User: The target is the calponin-homology (CH) domain of zebrafish [F-actin]-monooxygenase mical2b, and the binder is a nanobody.

Target sequence: EVRPGRLLLWCQNQTQDYRGVNVTDLNTSWRSGLALCALIHRQRPELIDFDSLNEADCAKNNQLAFDVAEREFGIQPVTTGKEMDAERGPDKLIMVLYLSKFYE

Starting nanobody: QVQLQESGGGLVQPGGSLRLSCAASGFTFSDYLMYWVRQAPEKGLEWVSNISPMGESKYYKDSVKGRFTVSRDNAKNTLYLQMNSLKPEDAAQYYCAAMRYTDDGIEEYRGQGTQVTVSS

The predicted pose of the binder on its target:
């Protein structure tokens, strides 16, 4: 069972101590892509050069995360890096759909 | 009891069209993000398209963009996938799926699927 509080808490624990990452929700906090990259880096640090990432590169960072997760973990994206960088920010339902796959 | 019942699959020639339907019951359809996934033999599940609860946002896998159209009719509790210009790589079992997020948890459902076969 995946409860909202447990998914958020799990994400917070997995991204703890990553520079530029402060997960406080399941939508807005994920805009920069650093949080998604941190999730991947926590599992397999060799897949992402986290220290080279620039938080301003929202679309690029998120697309990198989507691509790496699909290639290495078999987790298929349900949106794009460009949509993550949209003015309204990431959609919560889309994020829940995607992040629940990481929580597995 | 929740049910998602897909229909509309079948055999079609390359370049042809099919329209898949998914009839939903047992839950408040308009609260759910709806999506289509597909599975070819000996392959994993592949996300195809999704549509927001009120139909205002739609997303597509790059390889089907421009050929497939997802839609929903909340009055009929039905999700649709219009598939045009079908290619052999589109052949798969297509599943309708639903998801919503509440304080009590993530609720997800998936149907039994309908087979799409593309061959000359």
């Amino acid at each position: 069972e995946v409860r909202p509080g447990r998914l958020l808490l799990w994400c917070q624990n997995q991204t703890q101590d990553y520079r530029g990452v402060n997960v406080t929700d399941l939508n807005t906090s994920w805009r920069s892509g650093l949080a998604l990259c941190a999730l991947i880096h926590r599992q397999r640090p060799e897949l992402i050069d986290f220290d080279s990432l620039n938080e301003a590169d929202c679309a690029k960072n998120n697309q990198l995360a989507f691509d790496v997760a699909e290639r290495e973990f078999g987790i298929q994206p349900v949106t794009t890096g460009k949509e993550m960088d949209a003015e309204r920010g990431p959609d919560k339902l889309i994020m829940v759909l995607y992040l629940s796959k990481f929580y597995e | 009891q929740v049910q998602l019942q897909e229909s509309g699959g079948g055999l079609v020639q390359p370049g042809g069209s099919l329209r898949l339907s998914c009839a939903a019951s047992g839950f408040t359809f308009s609260d759910y993000l709806m999506y289509w996934v597909r599975q070819a033999p000996e392959k994993g599940l592949e996300w195809v398209s999704n549509i927001s609860p009120m139909g205002e946002s739609k997303y597509y896998k790059d390889s089907v963009k421009g050929r497939f159209t997802v839609s929903r009719d909340n009055a009929k509790n039905t999700l649709y996938l219009q598939m045009n210009s079908l290619k052999p790589e589109d052949a798969a079992q297509y599943y309708c799926a639903a998801m919503r997020y509440t304080d009590d948890g993530i609720e997800e459902y998936r149907g039994q699927g309908t087979q799409v076969t593309v061959s000359s």

Where does the nanobody sit?

Advisor: It covers a helical surface of the target bearing L93, I94, V96 and L97, the loop from Q76 to T80, and the N-terminal residues. Numbering is sequential along each chain, not an antibody scheme. Every structure and outcome here is a prediction, with no measured affinity behind it. Each round is compared with the parent, the best design so far.

User: What happens with N50V and Y59M?

Advisor: In CDR2, N50 hydrogen-bonds to the backbone of target V78, while Y59 lies against target E83 and I94. The pair is predicted to be deleterious. No reliable pose emerges. Valine's side chain cannot make that hydrogen bond, which may matter, but either mutation could be responsible.

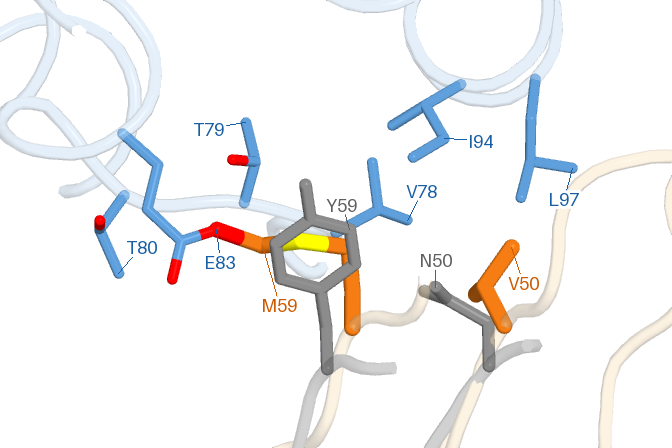
N50V and Y59M near target V78, E83 and I94, with old side chains gray, new ones orange and target residues blue. Here and below, any dashes link polar atoms that lie close in one sampled model; the text counts only contacts that most of the models share.

User: And I106L?

Advisor: I106 in CDR3 pairs its backbone with target V2 and rests against V2 and V96. Leucine is predicted to be deleterious in this parent. The variant's placement is uncertain, so contacts cannot explain why.

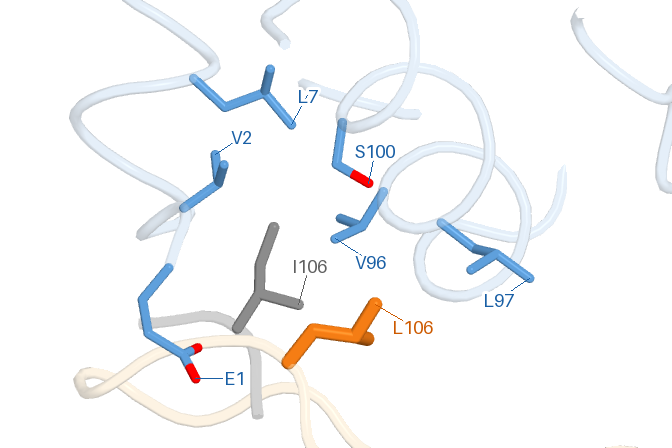
I106L beside target V2 and V96.

User: How about L33F with P53T?

Advisor: L33 in CDR1 touches target L93 and I94, and P53 in CDR2 also meets L93. Together the mutations are predicted to be deleterious, with no dependable pose. Phenylalanine might crowd the helix, or losing proline might loosen CDR2.

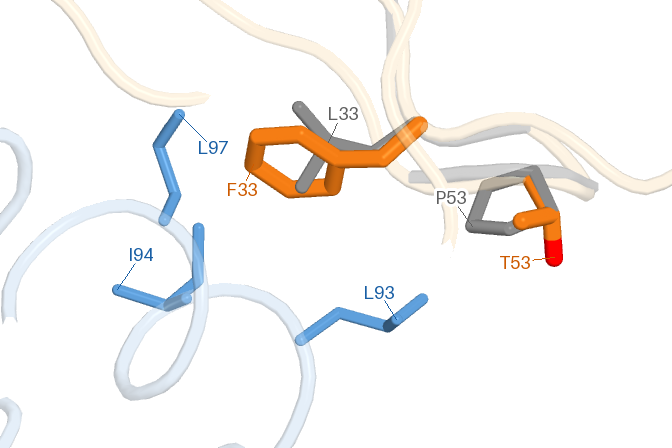
L33F and P53T overlaid on the parent's pose, near target L93, I94 and L97.

User: What does R100T do?

Advisor: R100 in CDR3 has no consistent target contact. This mutation is predicted to be beneficial, and it is carried forward. T100 only grazes target L93, while neighbouring binder Y101 gains a hydrogen bond to target K92. Removing a long, charged side chain may help the loop settle.

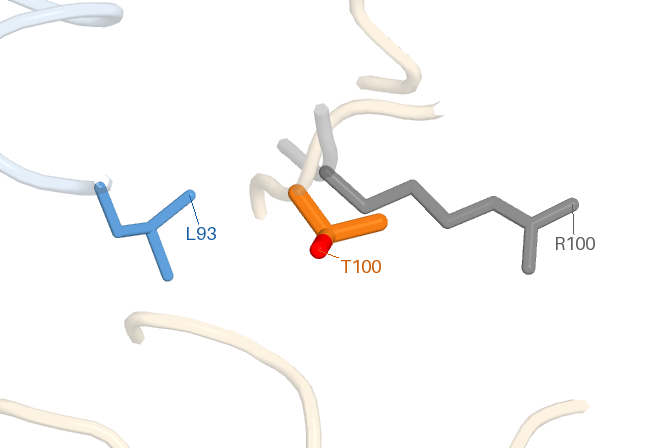
R100T beside target L93.

User: What about N50L with D103G?

Advisor: Binder N50 bonds to the target's V78 backbone, and D103 in CDR3 brushes target R3 and P4. The prediction is strongly deleterious, and no trustworthy pose results. Leucine lacks a polar group for that bond and glycine may make CDR3 floppier, but the effects cannot be separated.

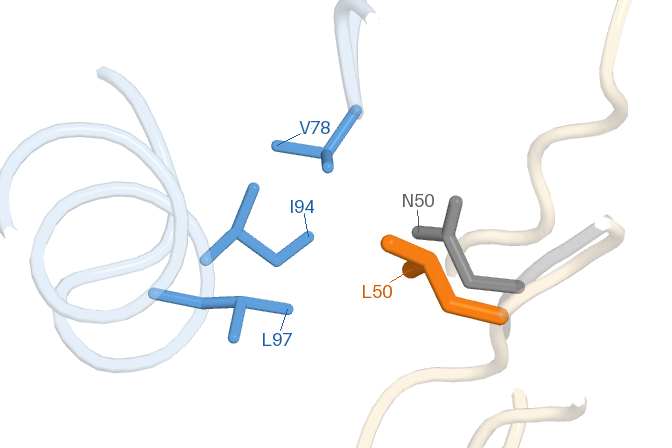
N50L near target V78, I94 and L97.

User: And L33V with Y101W?

Advisor: Binder L33 contacts target L93, I94 and L97. Binder Y101 sits among target P4, K92, L93 and V96, hydrogen-bonding to K92. This round is predicted to be deleterious. V33 no longer reaches L97, and W101 trades K92 and L93 for target R3 and L26. Binder L45 also loses its backbone hydrogen bond to target Q76. Thinner coverage of the helix may outweigh some added CDR2 packing.

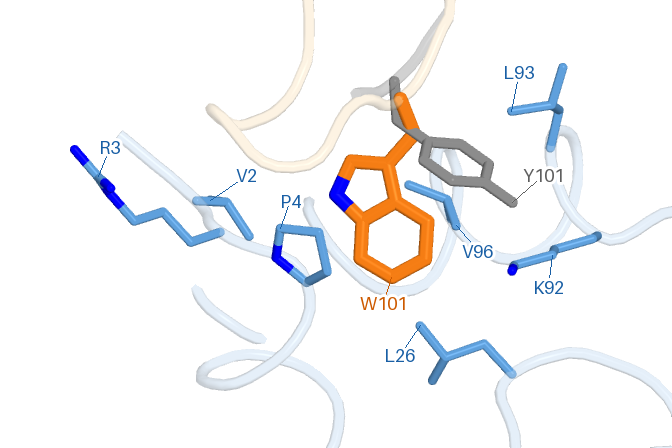
Y101W among target R3, P4, L26, K92, L93 and V96.

User: What does M99L do?

Advisor: M99 in CDR3 spans target L93 and L97. Leucine here is predicted to be deleterious. It keeps only L97, suggesting that a shorter, branched side chain cannot bridge both helical turns.

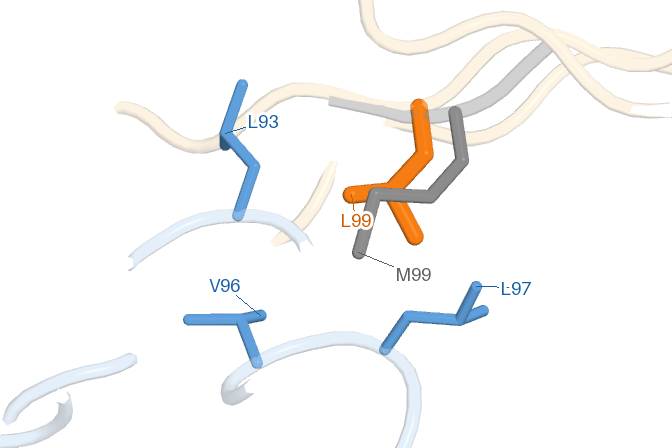
M99L facing target L93, V96 and L97.

User: And N50T?

Advisor: Binder N50 supplies the hydrogen bond to target V78. The swap is predicted to be deleterious, although threonine keeps that bond. Framework W47 gains packing along the target loop but loses its backbone bond to Q76 and its contact with L97. Asparagine may therefore help position the surrounding interface.

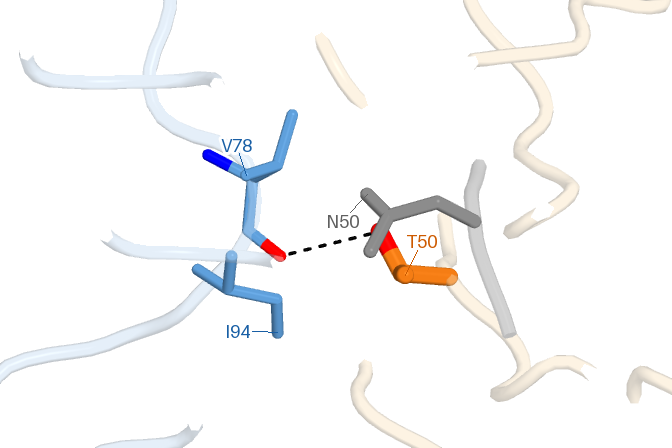
N50T near target V78 and I94.

User: How do M99Y and Y101W fare together?

Advisor: Binder M99 touches target L93 and L97, while binder Y101 meets P4, K92, L93 and V96. The combination is predicted to be neutral, so the parent stays. Y99 adds target V96 and a hydrogen bond to the L97 backbone. W101 keeps the packing but lacks the K92 bond, and binder I106 loses its backbone pairing with target V2. Gains and losses plausibly cancel.

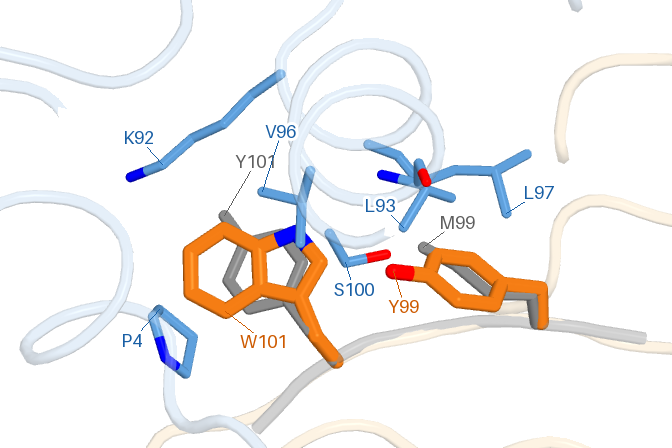
M99Y and Y101W near target P4, K92, L93, V96 and L97.

User: What about T100I with E108Y?

Advisor: In CDR3, T100 skims target L93 and E108 has no stable partner on the target. Changing both is predicted to be strongly deleterious. The variant has no reliable pose, and the parent's sparse contacts here do not explain the drop.

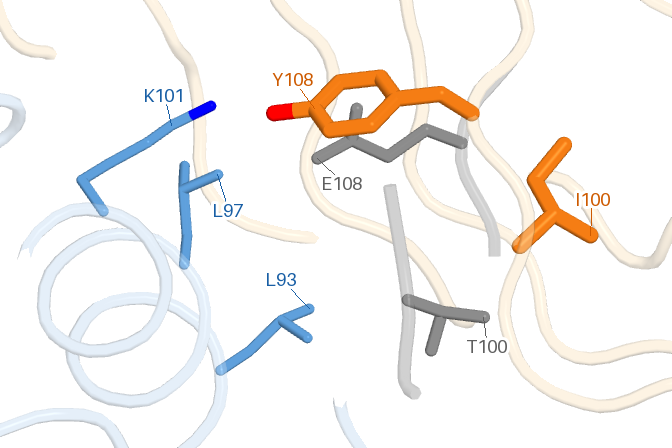
T100I and E108Y overlaid on the parent's pose, near target L93, L97 and K101.

User: And M54R with I106L?

Advisor: M54 in CDR2 makes no lasting target contact. Binder I106 touches target V2 and V96 and pairs with the V2 backbone. This pair is predicted to be beneficial, and both mutations enter the parent. R54 likewise finds no steady partner, while L106 keeps its V2 interactions but leaves V96. Binder Y101 gains target L26, losing L93 and the K92 bond. These contacts do not explain the gain. Since I106L alone was deleterious earlier, M54R or the T100 background may make the difference.

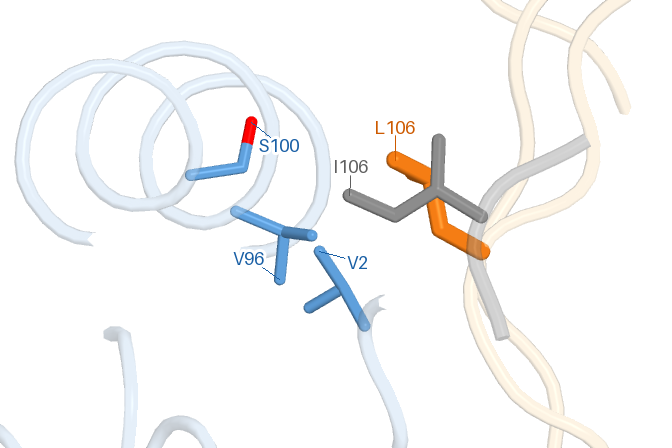
I106L near target V2, V96 and S100.

User: What do M99F and D104E do?

Advisor: Binder M99 lies on target L93 and L97, and D104 in CDR3 just brushes target P4. The round is predicted to be strongly beneficial, and this variant becomes the parent. F99 covers target L93, V96 and L97, E104 forms a salt bridge with target R3, and binder Y101 regains L93 while leaving L26. A broad aromatic ring probably suits the hydrophobic patch, and glutamate reaches farther than aspartate. Neither mutation can be credited alone.

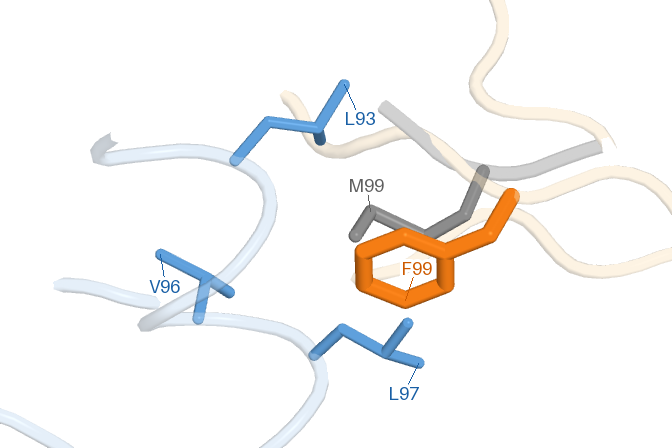
M99F against target L93, V96 and L97.

User: How about Y59R?

Advisor: In this parent, binder Y59 lies along target P77, V78, T79 and T80. Arginine is predicted to be strongly deleterious. It keeps T79 but otherwise turns to target E83 and I94. Binder W47 loses its hold on target Q76, and binder L33 leaves target L97. A new salt bridge from binder E108 to target K101 apparently cannot replace the ring's broad contact.

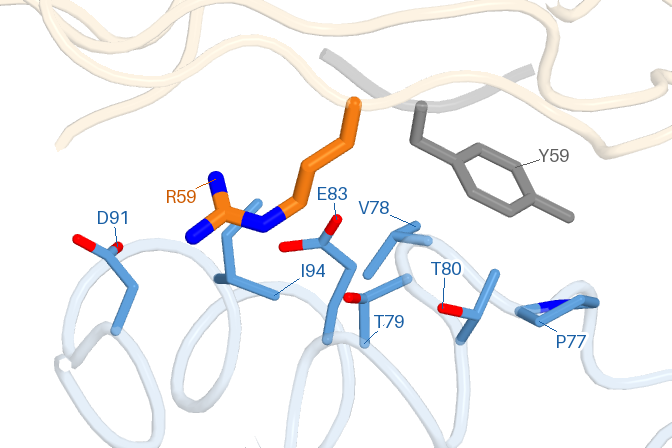
Y59R near target P77 through T80, E83 and I94.

User: And Y59L with T102N?

Advisor: Binder Y59 covers that same loop, while T102 in CDR3 lightly touches target P4. The predicted effect is deleterious. N102 still only grazes P4, whereas L59 meets target T79, E83 and I94, and binder W47 again loses target Q76. The resemblance to Y59R points to the missing ring, though this round does not isolate it.

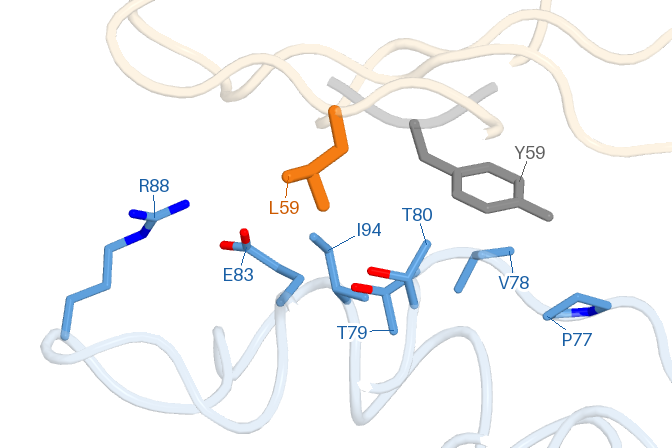
Y59L near target P77 through T80, E83 and I94.

User: What about N50S with P53V?

Advisor: Binder N50 bonds to target V78, and binder P53 rests on target L93. These mutations are predicted to be deleterious together. Serine preserves the bond, but valine hardly reaches L93, and binder L45 and W47 lose interactions with target Q76. As with N50T, keeping the V78 bond appears insufficient.

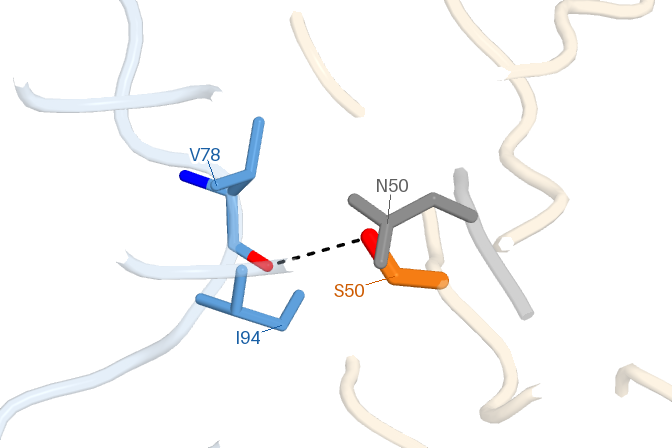
N50S near target V78 and I94.

User: What does L106H do?

Advisor: Binder L106 leans on target V2. Histidine is predicted to be deleterious. It contacts target E1 instead, probably because its polar ring is a poorer partner for valine.

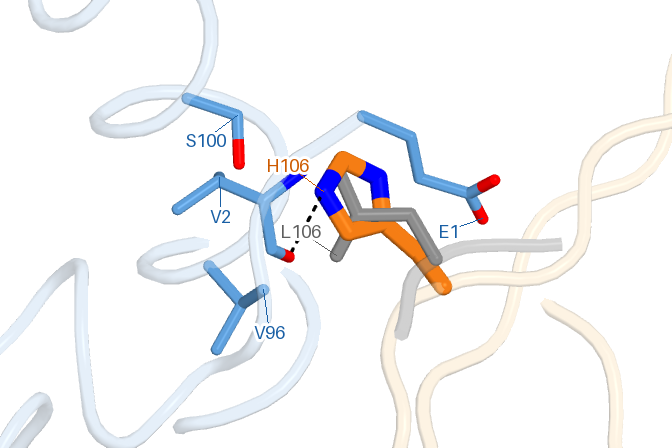
L106H near target E1, V2 and V96.

User: And Y59E?

Advisor: Binder Y59 stretches across target P77 to T80. For glutamate, the prediction is deleterious. It hydrogen-bonds to target T79 and forms a salt bridge with target R88, but covers less of the loop and sits close to negatively charged target E83. Repulsion and lost packing likely outweigh the polar gains.

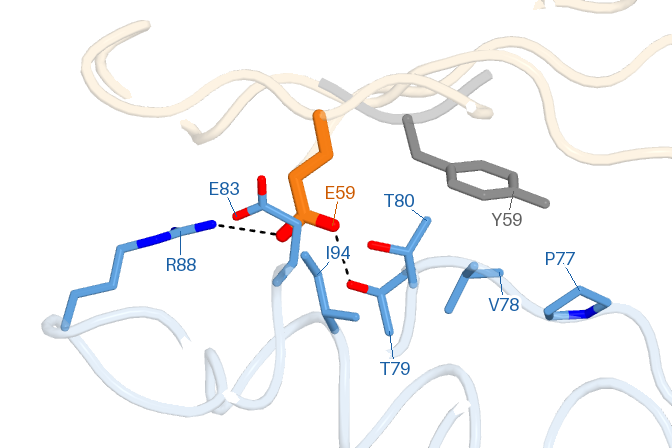
Y59E near target T79, E83 and R88.

User: How do S57N and G105Y fare?

Advisor: S57 in CDR2 hydrogen-bonds to target R88, and G105 in CDR3 skims target V2, R3 and P4. The pair is predicted to be deleterious. N57 retains the bond, while Y105 contacts target E1. The loop may need glycine's small size or flexibility, although S57N could contribute.

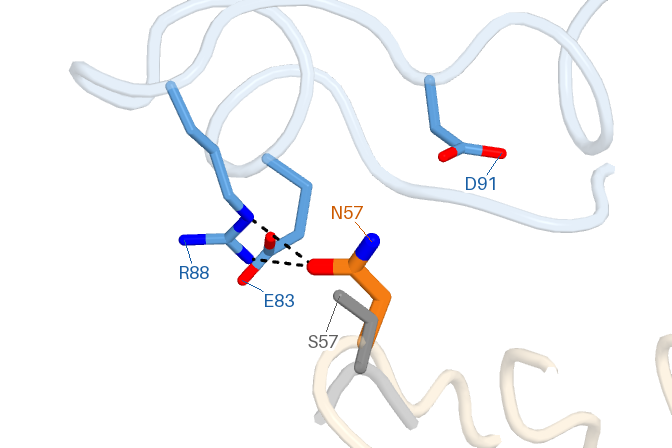
S57N near target E83, R88 and D91.

User: What about P53Y?

Advisor: Binder P53 sits against target L93. Tyrosine is predicted to be deleterious. It makes only glancing contact with target D91 and L93, while binder F99 loses L93 and binder L33 loses target L97. Compact proline seems to fit this edge and let its neighbours approach the helix.

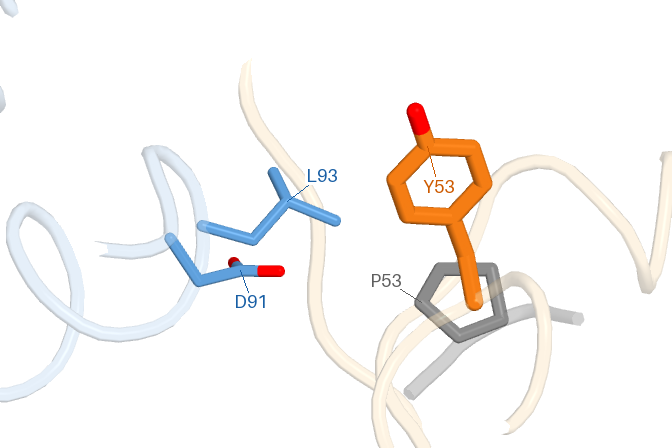
P53Y beside target D91 and L93.

User: Which design is best overall?

Advisor: The one carrying M54R, M99F, R100T, D104E and I106L. It is predicted to be far better than the start, and its interface is modelled with confidence.

Its sequence: QVQLQESGGGLVQPGGSLRLSCAASGFTFSDYLMYWVRQAPEKGLEWVSNISPRGESKYYKDSVKGRFTVSRDNAKNTLYLQMNSLKPEDAAQYYCAAFTYTDEGLEEYRGQGTQVTVSS

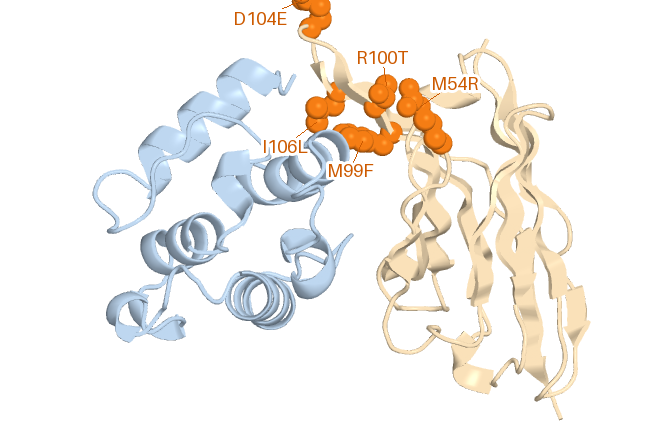
The whole final complex, with the target pale blue, the binder pale orange and the side chains that differ from the start as orange spheres.

User: What does this target want from a binder?

Advisor: The predictions favor broad hydrophobic coverage of target L93, I94, V96 and L97, supplied by binder L33, compact P53 and aromatic F99 and Y101. Along the target's Q76 to T80 loop, they favor the binder's Y59 ring, N50 bonding to the V78 backbone, and backbone bonds involving framework L45 and W47.

At the edges, binder L106 offers an aliphatic partner for target V2. Binder E104, S57 and K61 make polar links to target R3, R88 and E70 respectively, though their individual contributions are untested. At binder position 100, threonine is favored over arginine.

The predictions argue against replacing binder N50 or P53, removing the ring at 59, and placing leucine at 99 or histidine at 106. A new salt bridge is a poor trade when it costs packing on the target's loop and helix.